Interviewer: The target is a carrier domain-containing protein from Actinomadura, possibly just one domain of it: MSNAELGTADEFLTEMEDIYADLKQVRRSIRLGDVIAKDLGVDSLDALEMLVVLENTYGVTLVGNPQVAAVETVGDLHTLLGALTGARA

The starting binder is a nanobody: QVQLVESGGGLVQAGGSLRLSCAASESISSFAAMGWFRQAPGPEREFVATIVIRSGRTYYRNSVKGRFTISRDNAKNTVYLQMNNMKPEDTAVYYCAAFSPGENALNLLPDYWGQGTQVTVSS

Co-folded model of the target and the binder:
């Protein structure tokens, strides 16, 4: 599989809703301001799975990347992915 | 003080197989997950595979899916990486790592690392 290009914020939110549905077995709307741990209820094992999915989708390093520690919101994650995919060009 | 010791690295021809082992000095049941990372020449270690210790669920970097298999043996406190159909791109130092994630869900830095074992795939 080839690496995807990061989409707009709206496209990313749709992707996150699909990932969340697989993680939690329910669908919900997700917003850039949602705090991943608190508002979405993502625990550490959920986060591992989520980061692996995103890492595989975009061809970037997230698991074990110290920059991920600064991510709180879905918008923060989109911003980090933008920086990481831009650096790979 | 947990120690992780990798073994099984070496030289292999493209298309060949190697099996890496990571022996932990304590019970691996105390970790949430263990995994393998690798570093080619360059500054970054990349994720290869993880296993959730309690459930046995596994996750892989796409470039190794179907070729590499992570497994565990709780009785031996050991995690394995079976690497089949190896490619020159798999050449790297391979590191075993263990995670004990805290309350910050996104802080997925491993708590412990092994010393690394060199894997070289000749074309």
């Amino acid at each position: 599989m080839s690496n995807a290009e990061l989409g707009t914020a709206d496209e990313f939110l749709t992707e996150m809703e699909d990932i969340y549905a697989d993680l939690k077995q329910v669908r919900r709307s997700i917003r850039l301001g949602d705090v991943i741990a608190k508002d979405l209820g993502v625990d550490s094992l959920d986060a591992l799975e989520m980061l692996v999915v995103l890492e595989n989708t975009y061809g970037v390093t997230l698991v074990g990347n110290p920059q991920v520690a600064a991510v709180e919101t879905v918008g923060d994650l989109h911003t980090l992915l933008g920086a990481l995919t831009g650096a790979r060009a | 003080q947990v120690q992780l010791v990798e073994s099984g690295g070496g030289l292999v021809q493209a298309g060949g197989s190697l099996r890496l082992s990571c022996a932990a000095s304590e019970s691996i049941s105390s970790f949430a997950a263990m995994g393998w990372f690798r570093q080619a020449p360059g500054p970054e270690r990349e994720f290869v595979a993880t296993i959730v210790i309690r459930s046995g669920r596994t996750y892989y970097r796409n470039s190794v899916k179907g070729r590499f298999t992570i497994s565990r043996d709780n009785a031996k406190n050991t995690v394995y990486l079976q690497m089949n159909n190896m490619k020159p791109e798999d050449t790297a130092v391979y590191y075993c790592a263990a995670f004990s994630p805290g309350e910050n869900a996104l802080n997925l830095l491993p708590d412990y690392w092994g010393q690394g074992t060199q894997v070289t795939v000749s074309s």

Where do they meet?

Designer: On a largely helical surface. Numbering each chain sequentially, the binder's CDR3 puts Leu106 against target Ile36 and Val71, and Leu108 against target Ala47, Leu48 and Leu51. CDR2 reaches target Leu45 and Glu49, while framework Phe37 and Phe47 cover target Val63. All structures and binding outcomes here are computed, not measured.

Interviewer: What do Ser55Gly, Phe99Met and Gly102Ser do in the first round?

Designer: Predicted binding is about unchanged, so the start remains our reference, the best design so far. Binder position 55, in CDR2, has no stable contact either way. In CDR3, Met99 gives up a faint touch on target Val63, and Ser102 only grazes target Ser44, where glycine makes a backbone hydrogen bond.

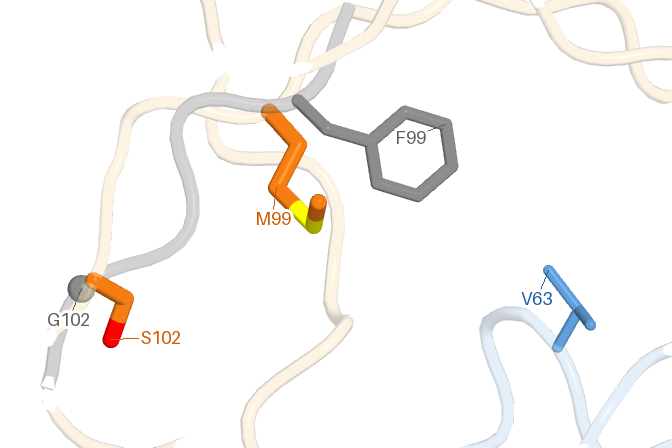
Gly102Ser and Phe99Met, with old side chains in gray, new ones in orange and target Val63 in blue. The close-ups each come from a single predicted structure, whose polar contacts are dashed; the text counts only contacts that most of the models share.

Interviewer: What about Val52Pro, Arg57His, Gly102Ser and Leu106Phe?

Designer: That is a poorer predicted binder. Phe106 reaches more of the target's hydrophobic surface and Pro52 still meets target Leu45, but His57 loses arginine's salt bridge to target Glu49, and Ser102 again lacks the backbone bond. The missing charge pair may matter, though it isn't isolated.

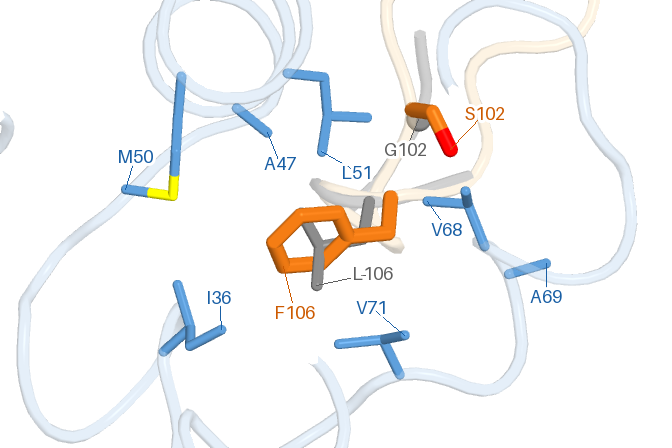
Leu106Phe and Gly102Ser, with target residues including Ile36, Leu51, Val68 and Val71.

Interviewer: And Leu106Ile alone?

Designer: It comes out about level in predicted binding and isn't kept. Isoleucine holds on to target Ile36 and Val71 and adds Leu51, suggesting that this patch accepts either branched hydrophobic shape.

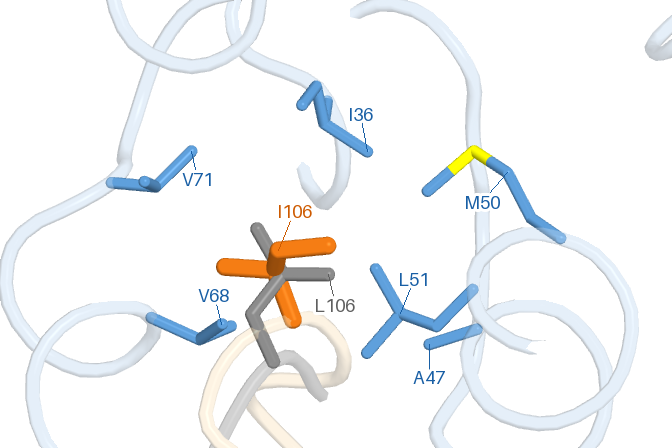
Leu106Ile, with target residues including Ile36, Leu51 and Val71.

Interviewer: How does Ala32Phe, in CDR1, fare?

Designer: It gives a predicted gain and becomes the reference. Alanine scarcely reaches target Leu45, whereas phenylalanine lies against Ser44, Leu45 and Leu48. Covering those leucines with a ring probably shields them from water. Other contacts rearrange, with binder Asn62 gaining a hydrogen bond to target Asn56 and binder Tyr59 losing its bond to target Glu49.

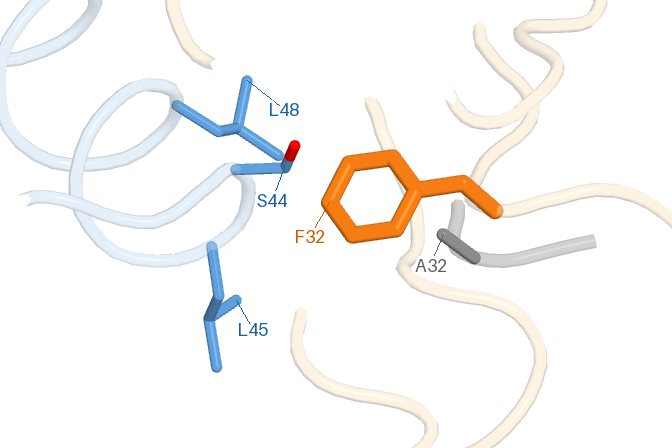
Ala32Phe, with target Ser44, Leu45 and Leu48.

Interviewer: What follows from Phe32Arg, Tyr59Ile and Leu108Glu?

Designer: A predicted loss. Arg32 forms salt bridges with target Asp43 and Asp46, but neither it nor Ile59 keeps its predecessor's contact with target Leu48. Glu108 brings a charge against target Ala47, Leu48, Leu51 and Val63, where shedding water is probably costly. The binder also shifts, taking its Phe37 off target Val63 and Gly64.

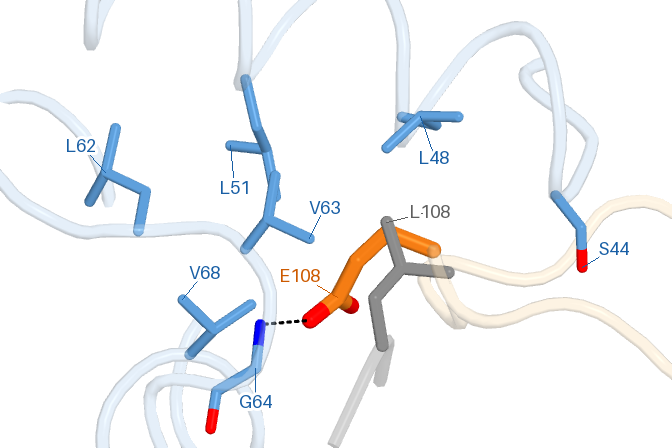
Leu108Glu, with target residues including Leu48, Leu51, Val63 and Gly64.

Interviewer: And Ala105Pro, Asn107Asp and Leu109Val, all in CDR3?

Designer: Together they make a better predicted binder, our new reference. Pro105 keeps alanine's contact with target Asp43 and adds Ala37. Asp107 stays on target Ala69, while the shorter Val109 retains target Pro66 but leaves Gly64. Proline restricts the backbone and might steady the loop, though the credit belongs to the group.

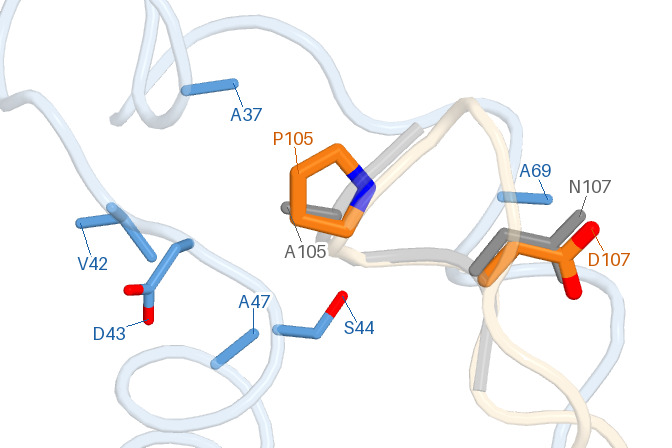
Ala105Pro and Asn107Asp, with target residues including Ala37, Asp43 and Ala69.

Interviewer: What happens with Ile53Met, Phe99Ile, Ser100Glu and Gly102Ser?

Designer: There is a predicted gain, and all four join the reference. The contacts don't explain it. Binder positions 53 and 100 have no lasting target partner before or after, Ile99 loses phenylalanine's contact with target Val63, and Ser102 merely brushes target Ser44. Binder Leu108 even loses its backbone hydrogen bond with target Gly64.

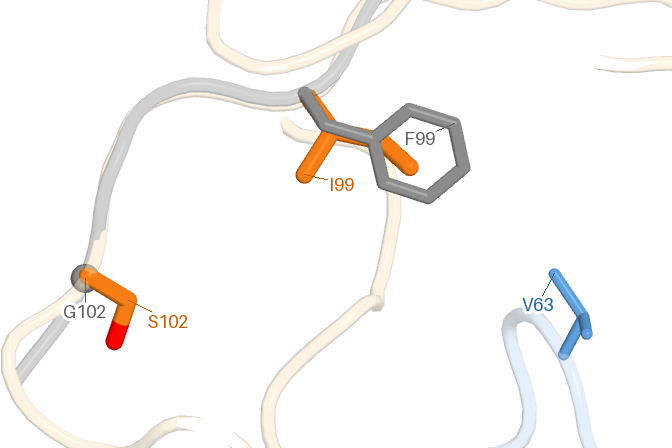
Phe99Ile and Gly102Ser, with target Val63.

Interviewer: How about Thr50Val, Pro105Tyr and Asp107Gly?

Designer: The predicted loss is large. Val50, in CDR2, skims target Leu48 as threonine does. Tyr105 exchanges target Ala37 for Ser44, Gly107 nearly lets go of target Ala69, and binder Phe32 leaves target Leu45. Removing a proline while adding a glycine could make CDR3 too flexible.

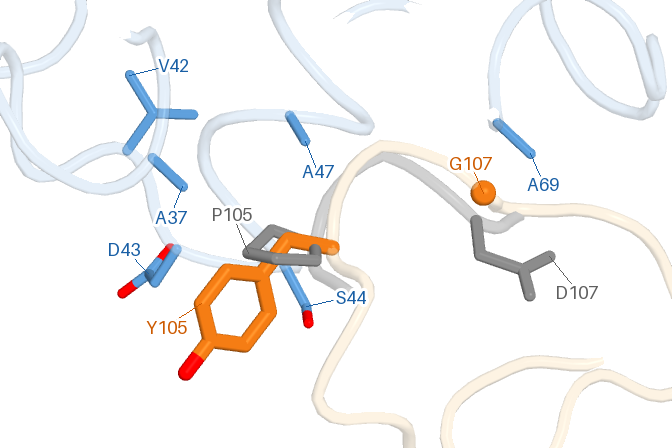
Pro105Tyr and Asp107Gly, with target residues including Ala37, Asp43, Ser44 and Ala69.

Interviewer: What do Phe32Val, Ser102Gly, Asp107Thr and Leu108Arg give?

Designer: A far poorer predicted binder. It cannot be placed reliably on the target, so its new contacts are unknown. The substitutions remove the ring covering target Ser44 and Leu45 and put a charge where leucine meets target Leu48. Either could plausibly hurt.

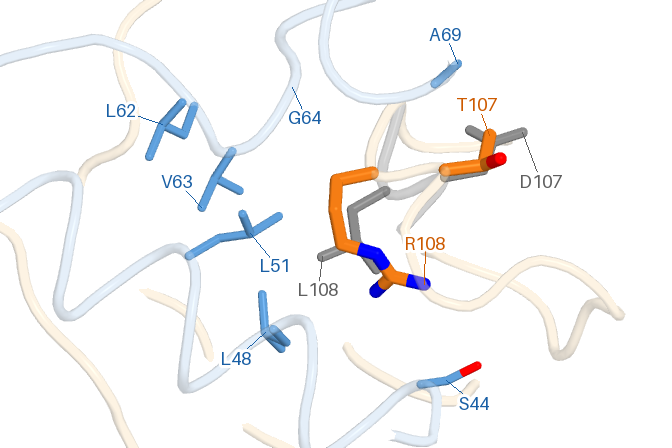
Leu108Arg and Asp107Thr, with target residues including Leu48, Leu51 and Ala69.

Interviewer: And Arg54Lys, Ser55Thr and Glu103Asp?

Designer: Predicted binding hardly moves, and the reference stands. These loop substitutions each preserve charge or polarity, and none of the residues, old or new, consistently touches the target.

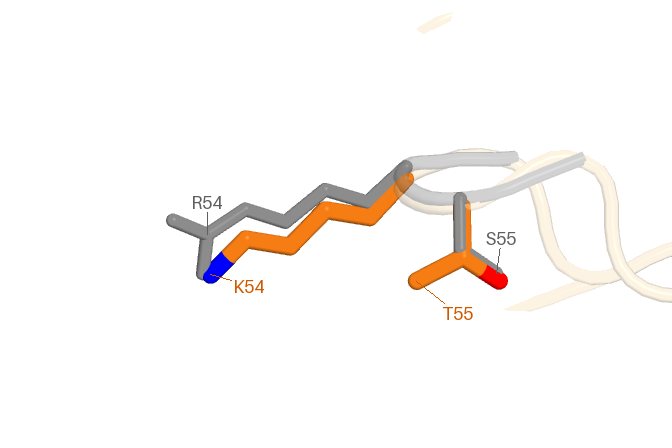
Arg54Lys and Ser55Thr, with no target residue near enough to draw.

Interviewer: Where do Thr50Asp, Pro105Trp and Leu106Arg lead?

Designer: To a large predicted loss. Trp105 leaves target Asp43 and spreads over the patch around Ile36 and Val71. Arg106 loses leucine's contact with target Ile36 and hydrogen-bonds to the Val71 backbone, while Asp50 sits at the edge of target Leu48 and Val63. Charges beside these nonpolar surfaces may cost more than the added packing returns.

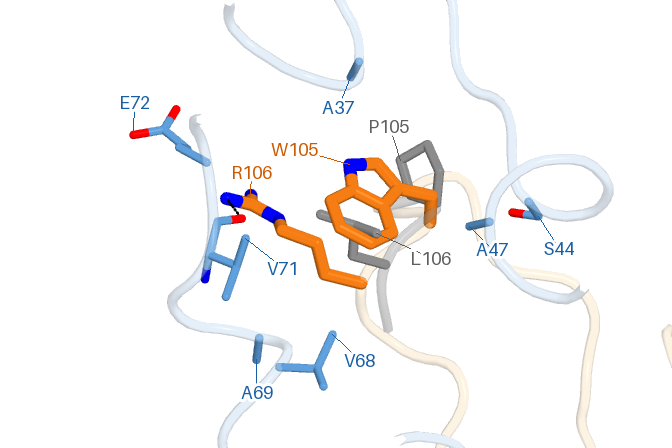
Pro105Trp and Leu106Arg, with target residues including Ala37, Val68, Ala69 and Val71.

Interviewer: What about Arg57Val, Ser102Gly and Pro105Ile?

Designer: This design is a poorer predicted binder. Val57 loses arginine's light contact with target Leu45 and Glu49, and Gly102 no longer brushes target Ser44. Ile105 keeps proline's partners and adds target Ser44, so contacts offer little explanation. Losing proline's rigidity is one possibility.

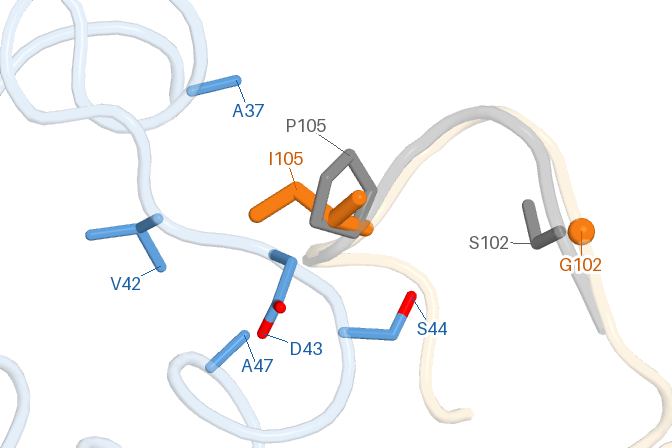
Pro105Ile and Ser102Gly, with target residues including Ala37, Asp43 and Ser44.

Interviewer: How does the round with Val52Gly, Pro105Met and Leu108Phe go?

Designer: It brings a predicted loss. Met105 adds target Ser44, and Phe108 extends beyond target Leu48 to Ser44, Ala47 and Leu51. However, Gly52 has no side chain to cover target Leu45, and binder Tyr59 loses the hydrogen bond to target Glu49, which is present again in this reference. Broader CDR3 contact apparently doesn't compensate.

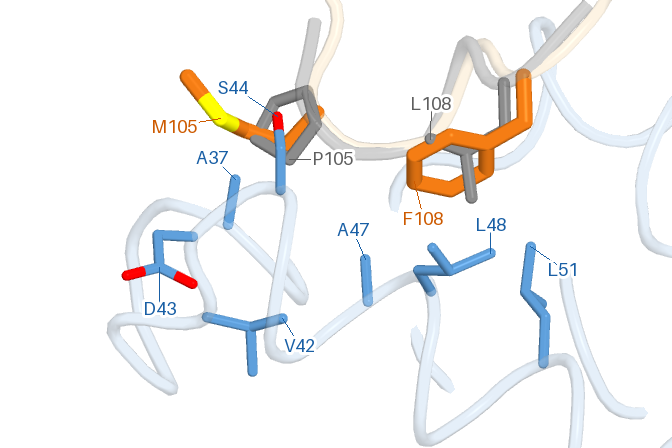
Leu108Phe and Pro105Met, with target residues including Ser44, Ala47, Leu48 and Leu51.

Interviewer: And Phe32Asn, Thr50Trp, Arg57Leu and Val109Arg?

Designer: They produce a much poorer predicted binder. Asn32 hydrogen-bonds to target Ser44 but lacks the ring's packing against Leu45. Trp50 settles against target Leu48 and Val63, Leu57 finds no stable partner, and Arg109 stays on target Pro66. Losing Phe32 is a reasonable suspect, given its earlier benefit alone.

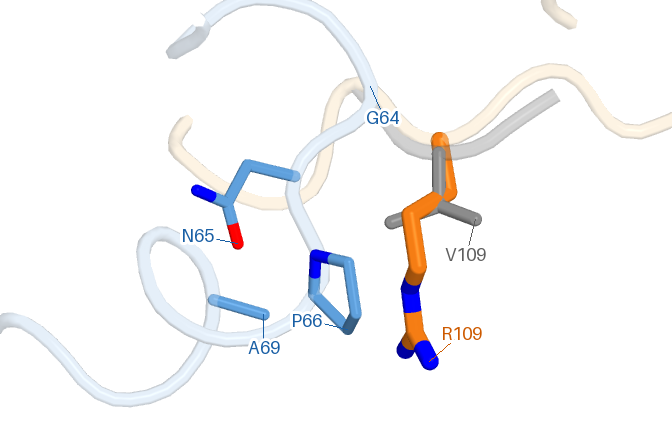
Val109Arg, with target Gly64, Asn65, Pro66 and Ala69.

Interviewer: What comes of Thr50Ser, Tyr59Asn, Ser102Gln and Leu106Ile?

Designer: A large predicted loss. Binder Tyr59 spans target Leu48, Glu49 and Val52 and hydrogen-bonds to Glu49, whereas Asn59 reaches only target Val52. Ser50 still grazes target Leu48, Gln102 leaves target Ser44, and Ile106 trades target Val71 for neighboring hydrophobic residues. Since Leu106Ile is neutral in the starting design, I suspect the missing tyrosine more.

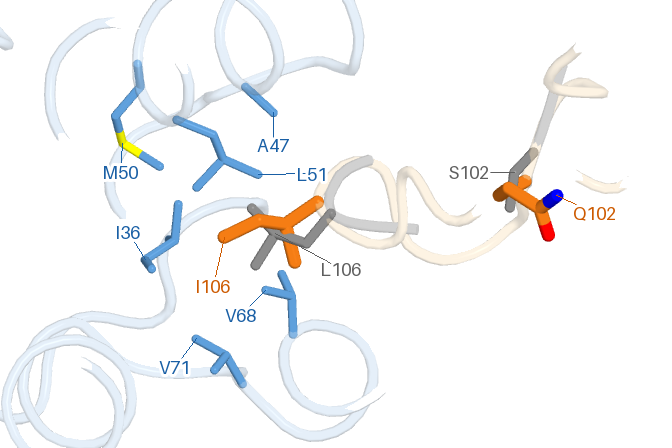
Leu106Ile and Ser102Gln, with target residues including Ile36, Met50, Val68 and Val71.

Interviewer: And Thr50Gln alone?

Designer: Predicted binding is essentially the same, so threonine stays. A glancing contact moves from target Leu48 to Val63. Elsewhere, binder Leu108 picks up target Ala47 and binder Tyr59 loses its hydrogen bond to target Glu49, which suggests that bond is dispensable.

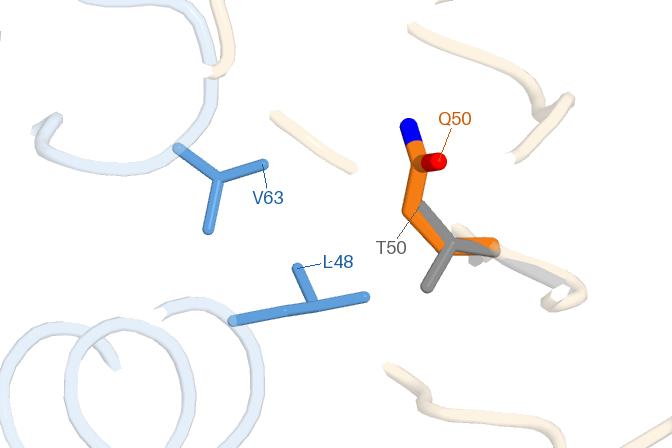
Thr50Gln, with target Leu48 and Val63.

Interviewer: What do Thr50Tyr, Tyr59Trp and Ser102Ala do?

Designer: They make a poorer predicted binder. Tyr50 rests on target Leu48 and Val63, Trp59 adds target Leu45 but lacks the Glu49 hydrogen bond, and Ala102 leaves target Ser44. Meanwhile binder Phe32 loses target Leu45, and binder Tyr60 loses its backbone bond to target Asn56. The larger rings may be displacing their neighbors.

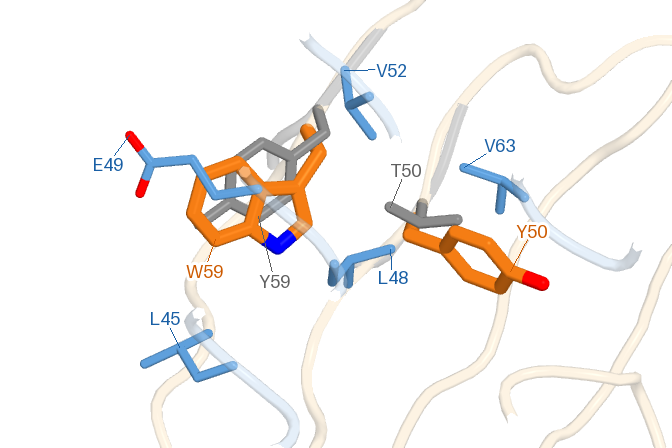
Tyr59Trp and Thr50Tyr, with target Leu45, Leu48, Glu49, Val52 and Val63.

Interviewer: Which design is best overall?

Designer: The reference from round seven, carrying Ala32Phe, Ile53Met, Phe99Ile, Ser100Glu, Gly102Ser, Ala105Pro, Asn107Asp and Leu109Val. It is a far better predicted binder than the start, with a confidently modelled interface.

Its sequence is: QVQLVESGGGLVQAGGSLRLSCAASESISSFFAMGWFRQAPGPEREFVATIVMRSGRTYYRNSVKGRFTISRDNAKNTVYLQMNNMKPEDTAVYYCAAIEPSENPLDLVPDYWGQGTQVTVSS

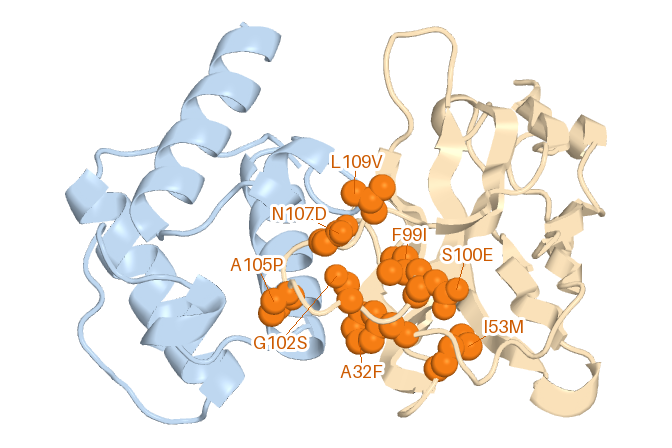
The whole final complex, with the target in pale blue, the binder in pale orange and side chains that differ from the start as orange spheres.

Interviewer: So what does this target want from a binder?

Designer: The predictions favor well-fitted hydrophobic cover over target Leu45 and Leu48. The binder supplies it with aromatic Phe32 and Tyr59 and aliphatic Val52 and Leu108. Phe32 has the clearest support, because its predicted gain comes from a single substitution.

In CDR3, they favor proline at 105 beside target Ala37 and Asp43, together with Asp107 and Val109, and a branched hydrophobic residue at 106 against target Ile36 and Val71. The framework contributes too, with Phe37 and Phe47 on target Val63, and Tyr60 and Asn62 hydrogen-bonding to target Asn56, though no round varies them.

Designs fare worse in prediction when they put a charge at binder position 106 or 108, remove the ring at 32 or 59, replace Pro105, or place a large aromatic at 50. Those changes all arrive with others, so each warning is an inference. Extra contact alone is an unreliable guide, since several poorer predicted binders have larger side chains that touch more of the target.